# Reading a Nanobody Interface: Binding UPF0102 Protein CMI26_00155

## The starting interface

The target was UPF0102 protein CMI26_00155 from an Opitutae bacterium, and the binder was a nanobody, a single antibody domain that reaches its target mainly through three loops, CDR1 to CDR3. The structures and binding effects described here are plausible, but all of them are computed predictions, not measurements. Residues are numbered sequentially along each chain as shown.

Target sequence: MALKSWLDQTLLQRFIESIYWRIIGLSNDANRAERGRYGEWLSCRFLKGKGYYVLFANWRNPKDRRDEIDLICKDKEVLVFVEVRARSTSSLVSGYDSLTPRKRRALLRACKSYLNQRKQRPKHFRLDIIEVDLPAGTEGKPEIFHHENIALFPHRFH

Starting nanobody: QVQLVESGGGLVQAGDSLRLACAASGITLSTASVGWFRQAPGKEREYIARIRWTDGSTYYADSVKGRYTISRDNAKNTAYLQMNSLKPEDTANYYCAAKPRTGNSRYGSFGAYWGQGTQVTVSS

Computed backbone of the complex, before any changes:
């Protein structure tokens, strides 16, 4: 009873949230968790608009919950793993962004886990990064930067 | 290959105006966000202005708001920073940066492209 009522309220909240985002955008008071959900929501819409088919959002390895992948998509016949990074408007200052060695190892482990759990291993796959620059206040629309084919997989893995 | 080349810096007197230009090759500025930054000796780099590709909206730091105007000319693939009512405090090396909507990264690296900078010196 209480758990079902709580879940219904949570689903309603996420539904209202998505309607608000579609019409208004991200609220000025958004906390880090909401900014993250918004960035992922925008990334999903962006990829669908490019003709990608989204297979999973927030995939977690059922055998090891530490392994997670933000989005798993198909671009025609290519399986695309996507890491989403939401950033403030001022993040243009950062200059060079790169995956840390630790982040690269975690992503590689998670992607390997997904690939190894397929009945038939996908022939073509890659990693993309989507950066979402979120405006502060009412400065304008979010900006999405799609970085295709980030080197992650060693040659021998294919 | 992407190149951003700043020009238009120089020595001026307080109250003067200057117009900086950032000419781009290898990327199309109409689909890139363009920003201007400055760094005075002994100080941290300051983010002073930006024009977004999505809707052309602008940002200005409080230190320059009302005096500086960012713009771009898509036909010339060039961004501009008009600087009016210059003060000695505006003395700095000025940099443009651009981040294209879609890029291809290698070895996990991605980010904005930067120019080499142009010096602006404002004497009293």
């Amino acid at each position: 009873m209480a758990l079902k009522s709580w879940l219904d309220q949570t689903l309603l909240q996420r539904f209202i949230e998505s309607i608000y985002w579609r019409i208004i955008g991200l609220s000025n008071d958004a906390n880090r968790a909401e900014r993250g959900r918004y960035g992922e929501w925008l990334s999903c819409r962006f990829l669908k608009g490019k003709g990608y088919y989204v297979l999973f959002a927030n995939w977690r390895n059922p055998k090891d919950r530490r392994d997670e992948i933000d989005l798993i998509c198909k671009d025609k016949e290519v399986l695309v793993f996507v890491e989403v990074r939401a950033r403030s408007t001022s993040s243009l200052v950062s200059g060079y962004d790169s995956l840390t060695p630790r982040k690269r190892r975690a992503l590689l482990r998670a992607c390997k886990s997904y690939l190894n759990q397929r009945k038939q291993r996908p022939k073509h796959f890659r990693l993309d990064i989507i950066e979402v620059d979120l405006p502060a206040g009412t400065e304008g629309k979010p900006e999405i930067f799609h970085h295709e084919n980030i080197a992650l997989f060693p040659h021998r893995f294919h | 290959q992407v190149q951003l080349v700043e020009s238009g810096g120089g020595l001026v007197q307080a109250g003067d105006s200057l117009r900086l230009a950032c000419a781009a090759s290898g990327i199309t500025l109409s689909t890139a966000s363009v920003g201007w930054f400055r760094q005075a000796p002994g100080k941290e780099r300051e983010y002073i202005a930006r024009i977004r590709w999505t809707d052309g909206s602008t940002y200005y730091a409080d230190s320059v708001k009302g005096r500086y105007t960012i713009s771009r000319d898509n036909a010339k693939n060039t961004a501009y920073l008009q600087m009016n009512s210059l003060k000695p405090e505006d003395t700095a090396n000025y940099y443009c940066a651009a981040k294209p909507r879609t890029g291809n990264s290698r070895y996990g690296s991605f980010g904005a492209y930067w120019g080499q900078g142009t010096q602006v010196t404002v004497s009293s």

In the starting model, the nanobody lay across the target's strand residues Glu143 to Glu148 and reached a neighboring helix at Leu92 and Val93. From CDR2, binder Arg52, Trp53 and Thr54 gathered around target Glu143. In CDR3, binder Lys99 formed a salt bridge with target Glu131, while Arg101 and Gly103 paired backbone to backbone with the target strand. Binder Phe110 covered a mixed patch that included target Ile129 and His147. This was the first working design.

## CDR1 and CDR2 beside Glu143

The first candidate carried Ser33His in CDR1. Ser33 hydrogen-bonded to target Glu143 and packed against target Phe145. Following Ser33His, the binder was predicted to bind the target more weakly, so the working design stayed as it was. The model gave no reliable placement for His33. Histidine is much larger than serine, and crowding is a possible reason.

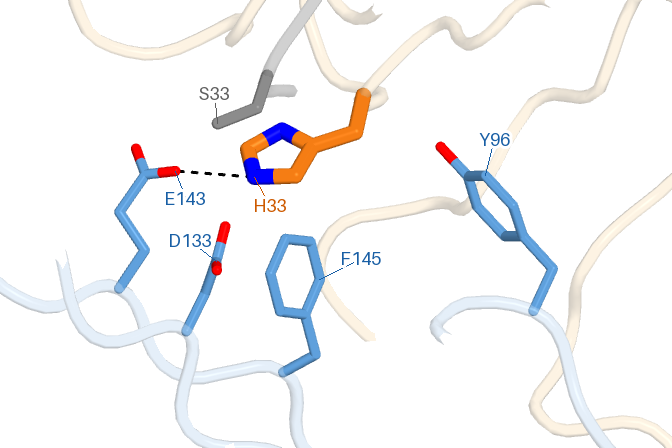
Ser33His with target Tyr96, Asp133, Glu143 and Phe145; the old side chain is gray, the new one orange and the target's residues blue. Dashes in these pictures mark polar contacts in a single prediction; a bond that most other predictions lack is treated as absent in the text.

The next substitution was Thr54Val in CDR2, where Thr54 packed against target Glu143. With Thr54Val applied, contact with the target was expected to strengthen greatly, and valine was carried forward. Val54 packed on target Lys141 as well as Glu143, although binder Trp114 lost its contact with target Gly95. Valine is less polar than threonine, which may suit packing against the carbon chains of these two residues.

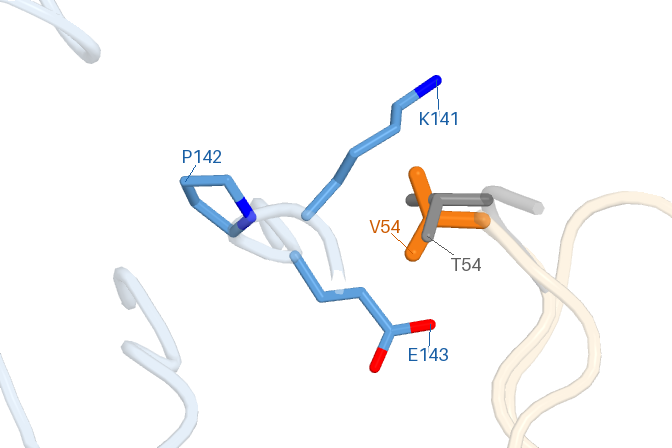
Thr54Val with target Lys141, Pro142 and Glu143.

## From the CDR3 edge back to CDR2

Ser105Asp came next, in CDR3. Ser105 only grazed target Glu148, Asn149 and Ile150. Under Ser105Asp, the predicted affinity moved sharply downward, and serine was kept. Asp105 had no dependable modelled position. Its negative charge would lie near that of target Glu148, so repulsion is a likely cause.

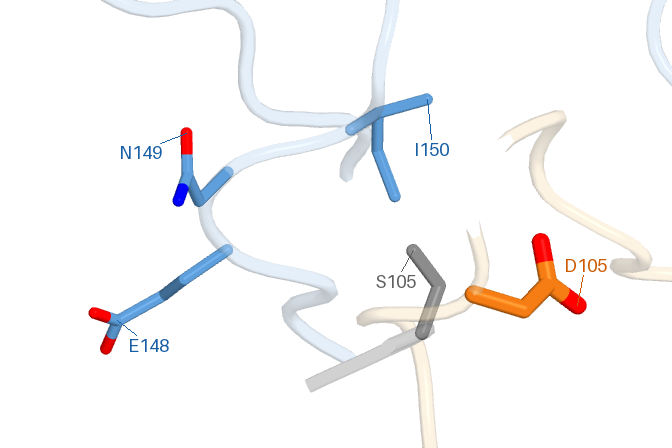
Ser105Asp with target Glu148, Asn149 and Ile150.

Position 54 was then revisited with Val54Ser, starting from a valine that packed on target Lys141 and Glu143. Against the target, the Val54Ser form was predicted to perform far worse than the working design, which therefore kept valine. Ser54 formed hydrogen bonds to Glu143 through both its backbone and its side chain, but its packing was gone, as was that of binder Arg50 on target Leu92. Across threonine, valine and serine, the predictions fit a preference for nonpolar bulk over an extra hydrogen bond.

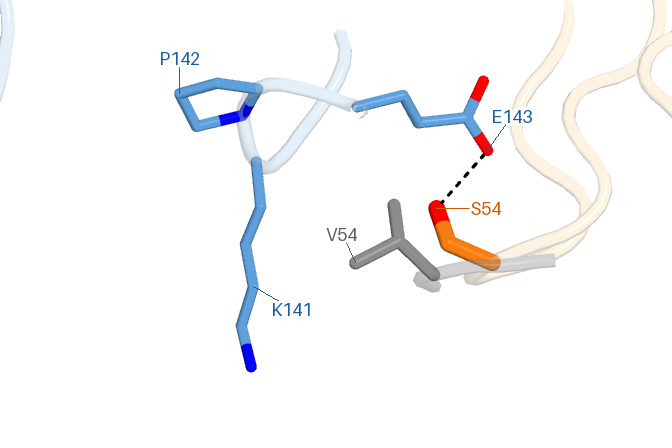
Val54Ser with target Lys141, Pro142 and Glu143.

Another candidate combined Arg50Thr, Ala97Val and Arg101Val. Arg50 made a salt bridge with target Asp133, hydrogen-bonded to the backbone of Ser90 and packed on Leu92. Ala97 touched Leu92 only lightly, and Arg101 paired with the backbone of His146. This binder was computed to bind much more weakly than the working design, and none of the three substitutions was kept. The model offered no trustworthy contacts for them. Losing the positive charge of Arg50 opposite Asp133 may have contributed, but the substitutions were not separated.

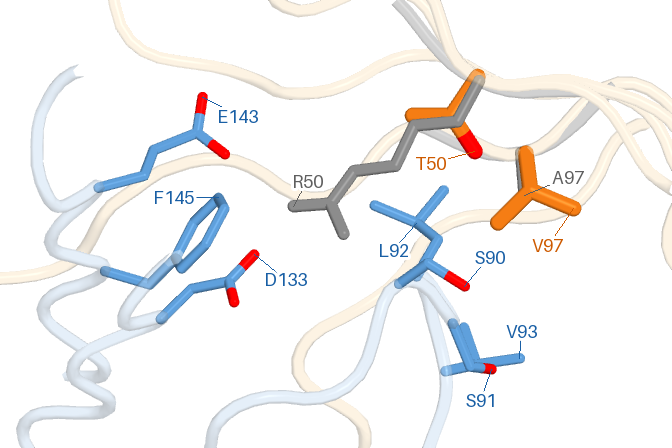
Arg50Thr and Ala97Val, laid onto the earlier design's pose, with target Ser90, Ser91, Leu92, Val93, Asp133, Glu143 and Phe145.

## The CDR3 backbone along His146 to Glu148

Gly103Glu altered a CDR3 residue whose backbone paired with those of target His146 and Glu148. Following Gly103Glu, the binder was predicted to bind the target far more weakly, and glycine remained. Glu103 could not be placed with confidence. A bulky negative side chain close to target Glu148 is a plausible source of repulsion.

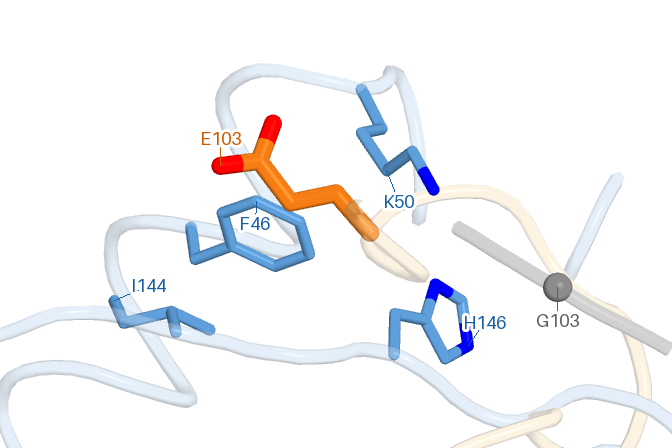
Gly103Glu, laid onto the earlier design's pose, with target Phe46, Lys50, Ile144 and His146.

The same glycine, with the same backbone pairing, was next replaced through Gly103Ser. With this substitution applied, contact with the target was expected to strengthen, and Ser103 joined the working design. It kept the pairing with His146 and Glu148 and added a hydrogen bond to target His147. A small, uncharged polar side chain probably gained that bond without the charge problem posed by glutamate.

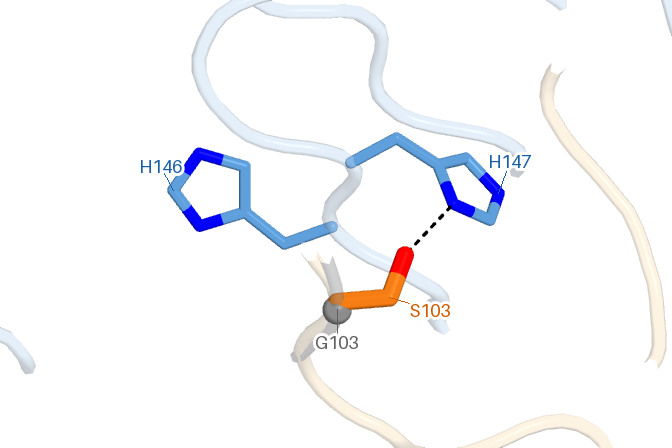
Gly103Ser with target His146 and His147.

Arg101Pro changed a nearby residue whose steady contact was backbone pairing with target His146. Under Arg101Pro, the predicted affinity moved downward, and arginine stayed. Pro101 kept that pairing, but in CDR2 Trp53 lost its packing on target Phe145 and Val54 its packing on Lys141. Those losses may account for the result, though the contacts do not show how a change at 101 caused them.

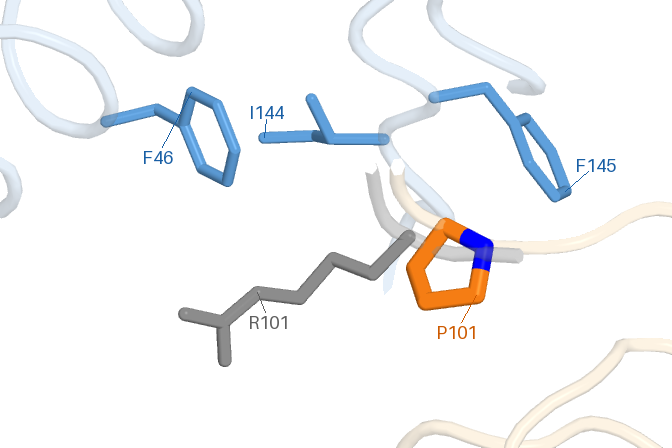
Arg101Pro with target Phe46, Ile144 and Phe145.

## CDR2 over Glu139 to Glu143

Ser57Arg tested the far side of CDR2, where Ser57 had no steady contact with the target. Against the target, the Ser57Arg form was predicted to perform worse than the working design, so serine was retained. Arg57 did pack on target Glu139 and Gly140, but Trp53 lost its packing on Phe145. That loss may have outweighed the new contact, even though arginine's positive charge should suit Glu139.

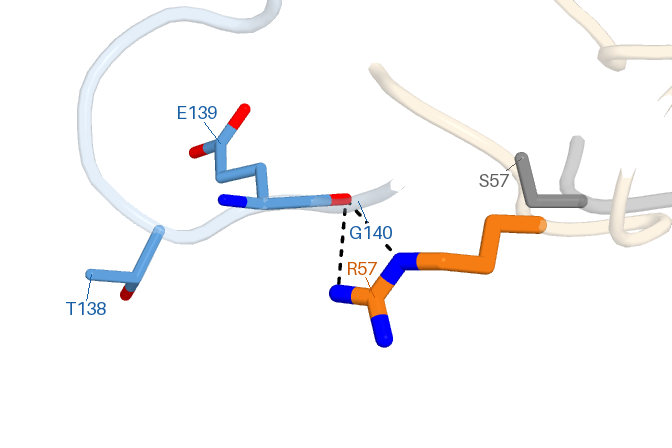
Ser57Arg with target Thr138, Glu139 and Gly140.

Asp55Asn followed. The side chain of Asp55 hydrogen-bonded to the backbone of target Lys141. This binder was computed to bind more weakly than the working design, which kept aspartate. Asn55 made only slight contact with Lys141, and Trp53 again lost Phe145, while the backbone of binder Phe110 gained a hydrogen bond to target His147. Asparagine lacks the negative charge that would attract Lys141, a likely part of the cost.

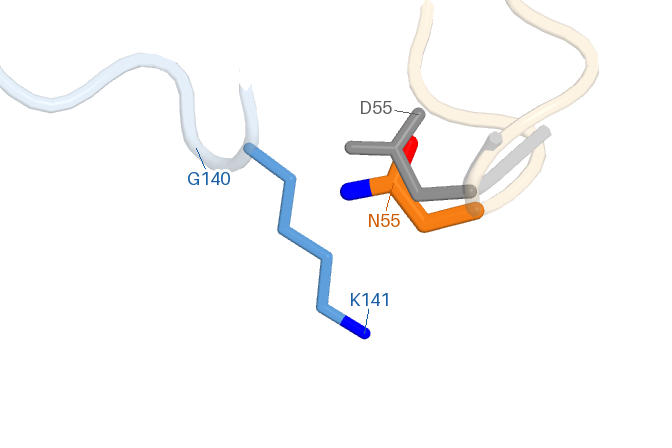
Asp55Asn with target Gly140 and Lys141.

The following candidate joined Arg52Ser, Ser57Arg and Arg101Pro. Arg52 made a salt bridge with target Glu143, packed on it and hydrogen-bonded to the backbone of Lys141. Ser57 had no steady contact, and Arg101 paired with the backbone of His146. Following these substitutions, the binder was predicted to bind the target more weakly, and all three were dropped. Ser52 still packed on and hydrogen-bonded to Glu143. Arg57 formed a salt bridge with Glu139, packed on it and Gly140, and hydrogen-bonded to the backbone of Glu139; Pro101 preserved its pairing. Ser57Arg and Arg101Pro had each looked unfavorable alone, but the share due to Arg52Ser remained unknown.

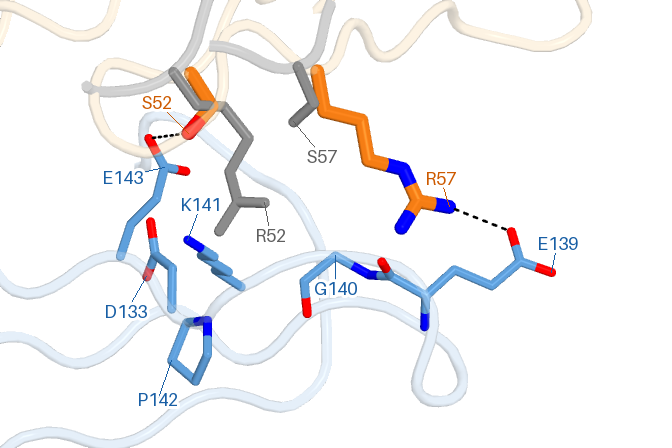
Arg52Ser and Ser57Arg with target Asp133, Glu139, Gly140, Lys141, Pro142 and Glu143.

## Arg101, Asp55 and the CDR3 loop

Arg101Phe placed an aromatic ring where arginine paired with the backbone of target His146. With Arg101Phe applied, contact with the target was expected to weaken greatly, and arginine stayed. Phe101 had no reliable modelled pose. Phenylalanine, like proline, lacks arginine's positive charge, which may matter here, although the recorded pairing came from the backbone.

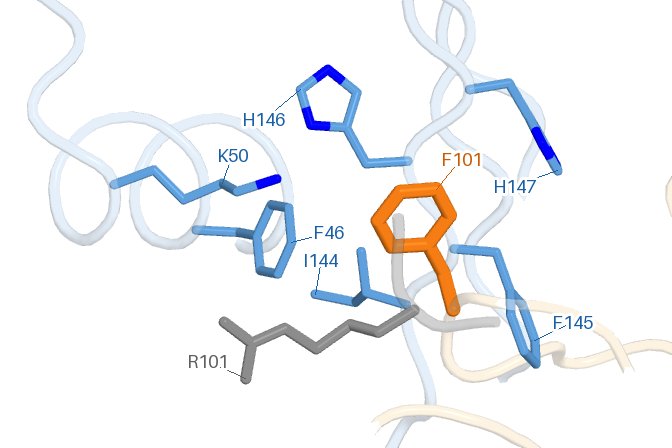
Arg101Phe, laid onto the earlier design's pose, with target Phe46, Lys50, Ile144, Phe145, His146 and His147.

Asp55Tyr returned to the aspartate that hydrogen-bonded to the backbone of Lys141. Under Asp55Tyr, the predicted affinity moved sharply downward, and aspartate was kept. Tyr55 packed on Lys141 and hydrogen-bonded to the backbone of target Pro142, while binder Arg52 gained a salt bridge with Asp133. However, Arg50 lost Leu92, Trp53 lost Phe145 and Val54 lost Lys141. Like asparagine, tyrosine lacks aspartate's negative charge, and its greater size may have disturbed the neighboring contacts.

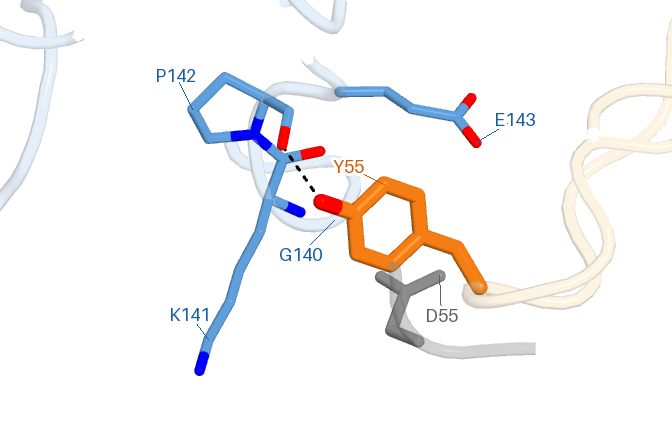
Asp55Tyr with target Gly140, Lys141, Pro142 and Glu143.

Pro100Leu, Thr102Gly and Ser109Ala were then tried together. Pro100 brushed target Phe145; Thr102 hydrogen-bonded to Lys50 and packed on Glu148; Ser109 lightly touched Asp97, Ser98 and Ile150. Against the target, this combined form was predicted to perform far worse than the working design, which was left unchanged. No dependable contacts were modelled for the new residues. Glycine has no side chain to replace Thr102's contacts, a plausible cost, but the candidate could not isolate it.

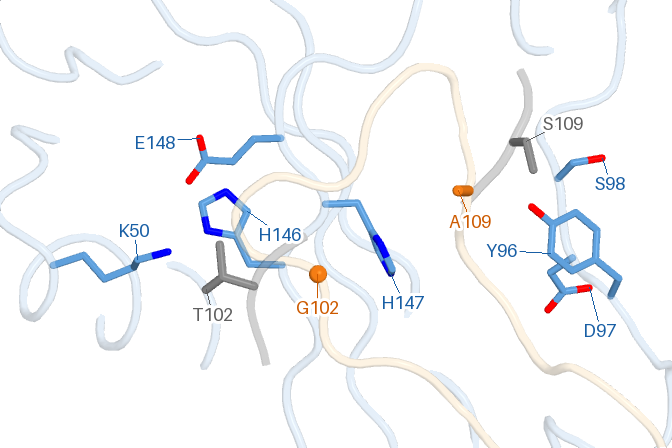
Thr102Gly and Ser109Ala with target Lys50, Tyr96, Asp97, Ser98, His146, His147 and Glu148.

## The CDR2 face and the CDR3 loop

A further candidate combined Arg52Ser, Trp53Tyr and Ser57Arg. Arg52 held target Glu143 by a salt bridge and packing, and hydrogen-bonded to the backbone of Lys141. Trp53 packed on Glu143 and Phe145, with hydrogen bonds from its backbone to Glu143 and from its side chain to the backbone of Ile144. Ser57 had no steady contact. This binder was computed to bind more strongly than the working design, and all three substitutions were carried forward. Tyr53 kept every listed contact of Trp53, Ser52 packed on and hydrogen-bonded to Glu143, and Arg57 packed on Glu139 and Gly140. Asp55 gained packing on Lys141, while Arg50 lost its salt bridge with Asp133 and Trp114 its packing on Val93. Tyrosine, both aromatic and polar, plausibly suits position 53, but the gain belongs to the set.

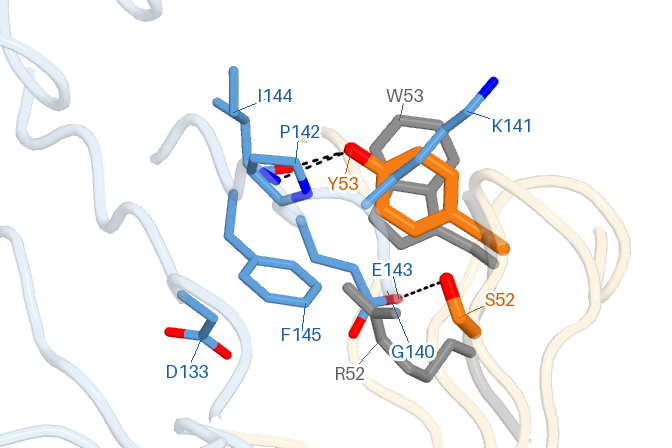
Trp53Tyr and Arg52Ser with target Asp133, Gly140, Lys141, Pro142, Glu143, Ile144 and Phe145.

Ala97Trp enlarged a residue that only skimmed target Leu92. Following Ala97Trp, the binder was predicted to bind the target more weakly, and alanine remained. Trp97 touched Leu92 just as lightly, so the contacts do not explain the decline.

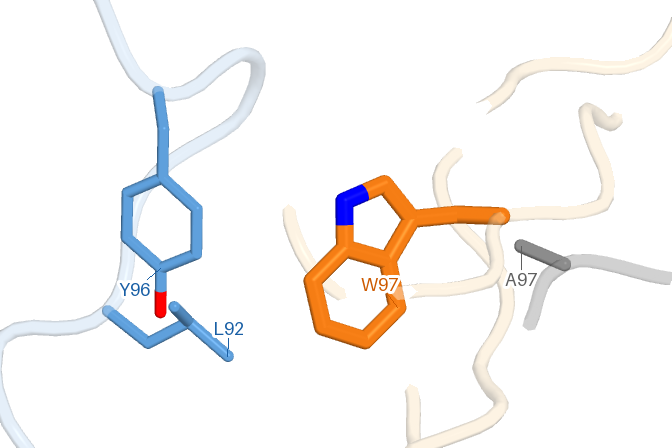
Ala97Trp with target Leu92 and Tyr96.

Arg101Pro, Ser103Pro and Arg106Ile formed another combination. Arg101 packed on target Phe46 and paired with the backbone of His146. Ser103 paired with the backbones of His146 and Glu148 and hydrogen-bonded to His147, while Arg106 barely reached Asn149. With these substitutions applied, contact with the target was expected to weaken, and none was kept. Pro101 retained its pairing but lost Phe46; Pro103 only packed on His147; Ile106 had no steady contact. Ser105 also lost its backbone pairing with Glu148. New contacts appeared from Tyr59 to Pro135, from the backbone of Gly111 to Tyr96, and from Trp114 to Val93. The lost hydrogen bonds in CDR3 may have outweighed them, but no single substitution can be blamed.

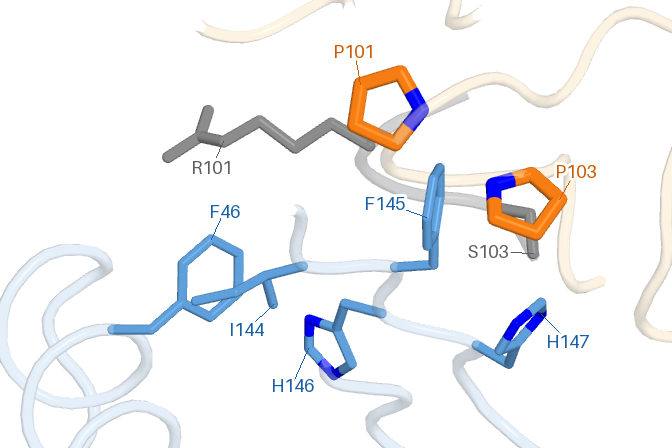
Arg101Pro and Ser103Pro with target Phe46, Ile144, Phe145, His146 and His147.

## The assembled interface

The best design overall was the working design that already held Arg52Ser, Trp53Tyr, Thr54Val, Ser57Arg and Gly103Ser. It was predicted to bind far more strongly than the starting nanobody, through a confidently modelled interface.

Final nanobody: QVQLVESGGGLVQAGDSLRLACAASGITLSTASVGWFRQAPGKEREYIARISYVDGRTYYADSVKGRYTISRDNAKNTAYLQMNSLKPEDTANYYCAAKPRTSNSRYGSFGAYWGQGTQVTVSS

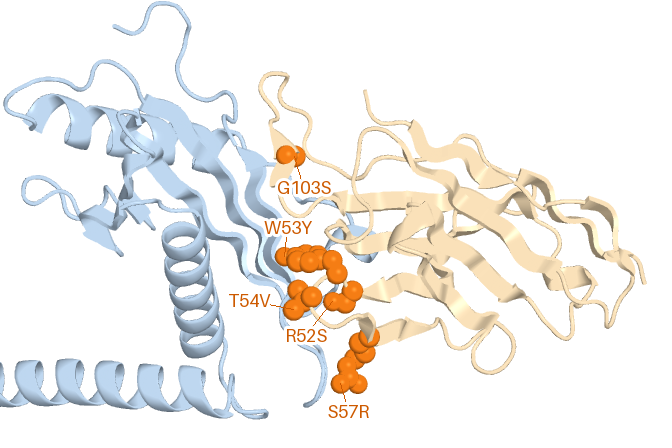
The whole final complex, with the target pale blue, the binder pale orange and the side chains that differ from the start as orange spheres.

## What this target wants from a binder

The predictions favored a CDR2 that packs closely over target Lys141 to Phe145. Position 54 favored nonpolar, branched valine over threonine or serine. Position 55 favored aspartate, whose negative charge suits Lys141; asparagine and tyrosine both looked worse. At 53, an aromatic residue with a polar group fit the modelled contacts. Ser52, Tyr53 and Arg57 were favored as a set, but Ser57Arg alone was not favored while Trp53 was present, so these substitutions should not be assumed to help separately.

In CDR3, the predictions favored preserving backbone pairing with His146 and Glu148. Position 103 favored small, polar serine, and negative charge was disfavored at both 103 and 105, near Glu148. Arginine was the best residue tried at 101, though the reason is unsettled. Lys99, never varied, offered a positive charge to target Glu131. Small residues were preferred at 33 and 97, where histidine and tryptophan, respectively, looked worse. Above all, the predictions warned against judging a substitution by its new contact alone: several gained one while neighboring contacts disappeared.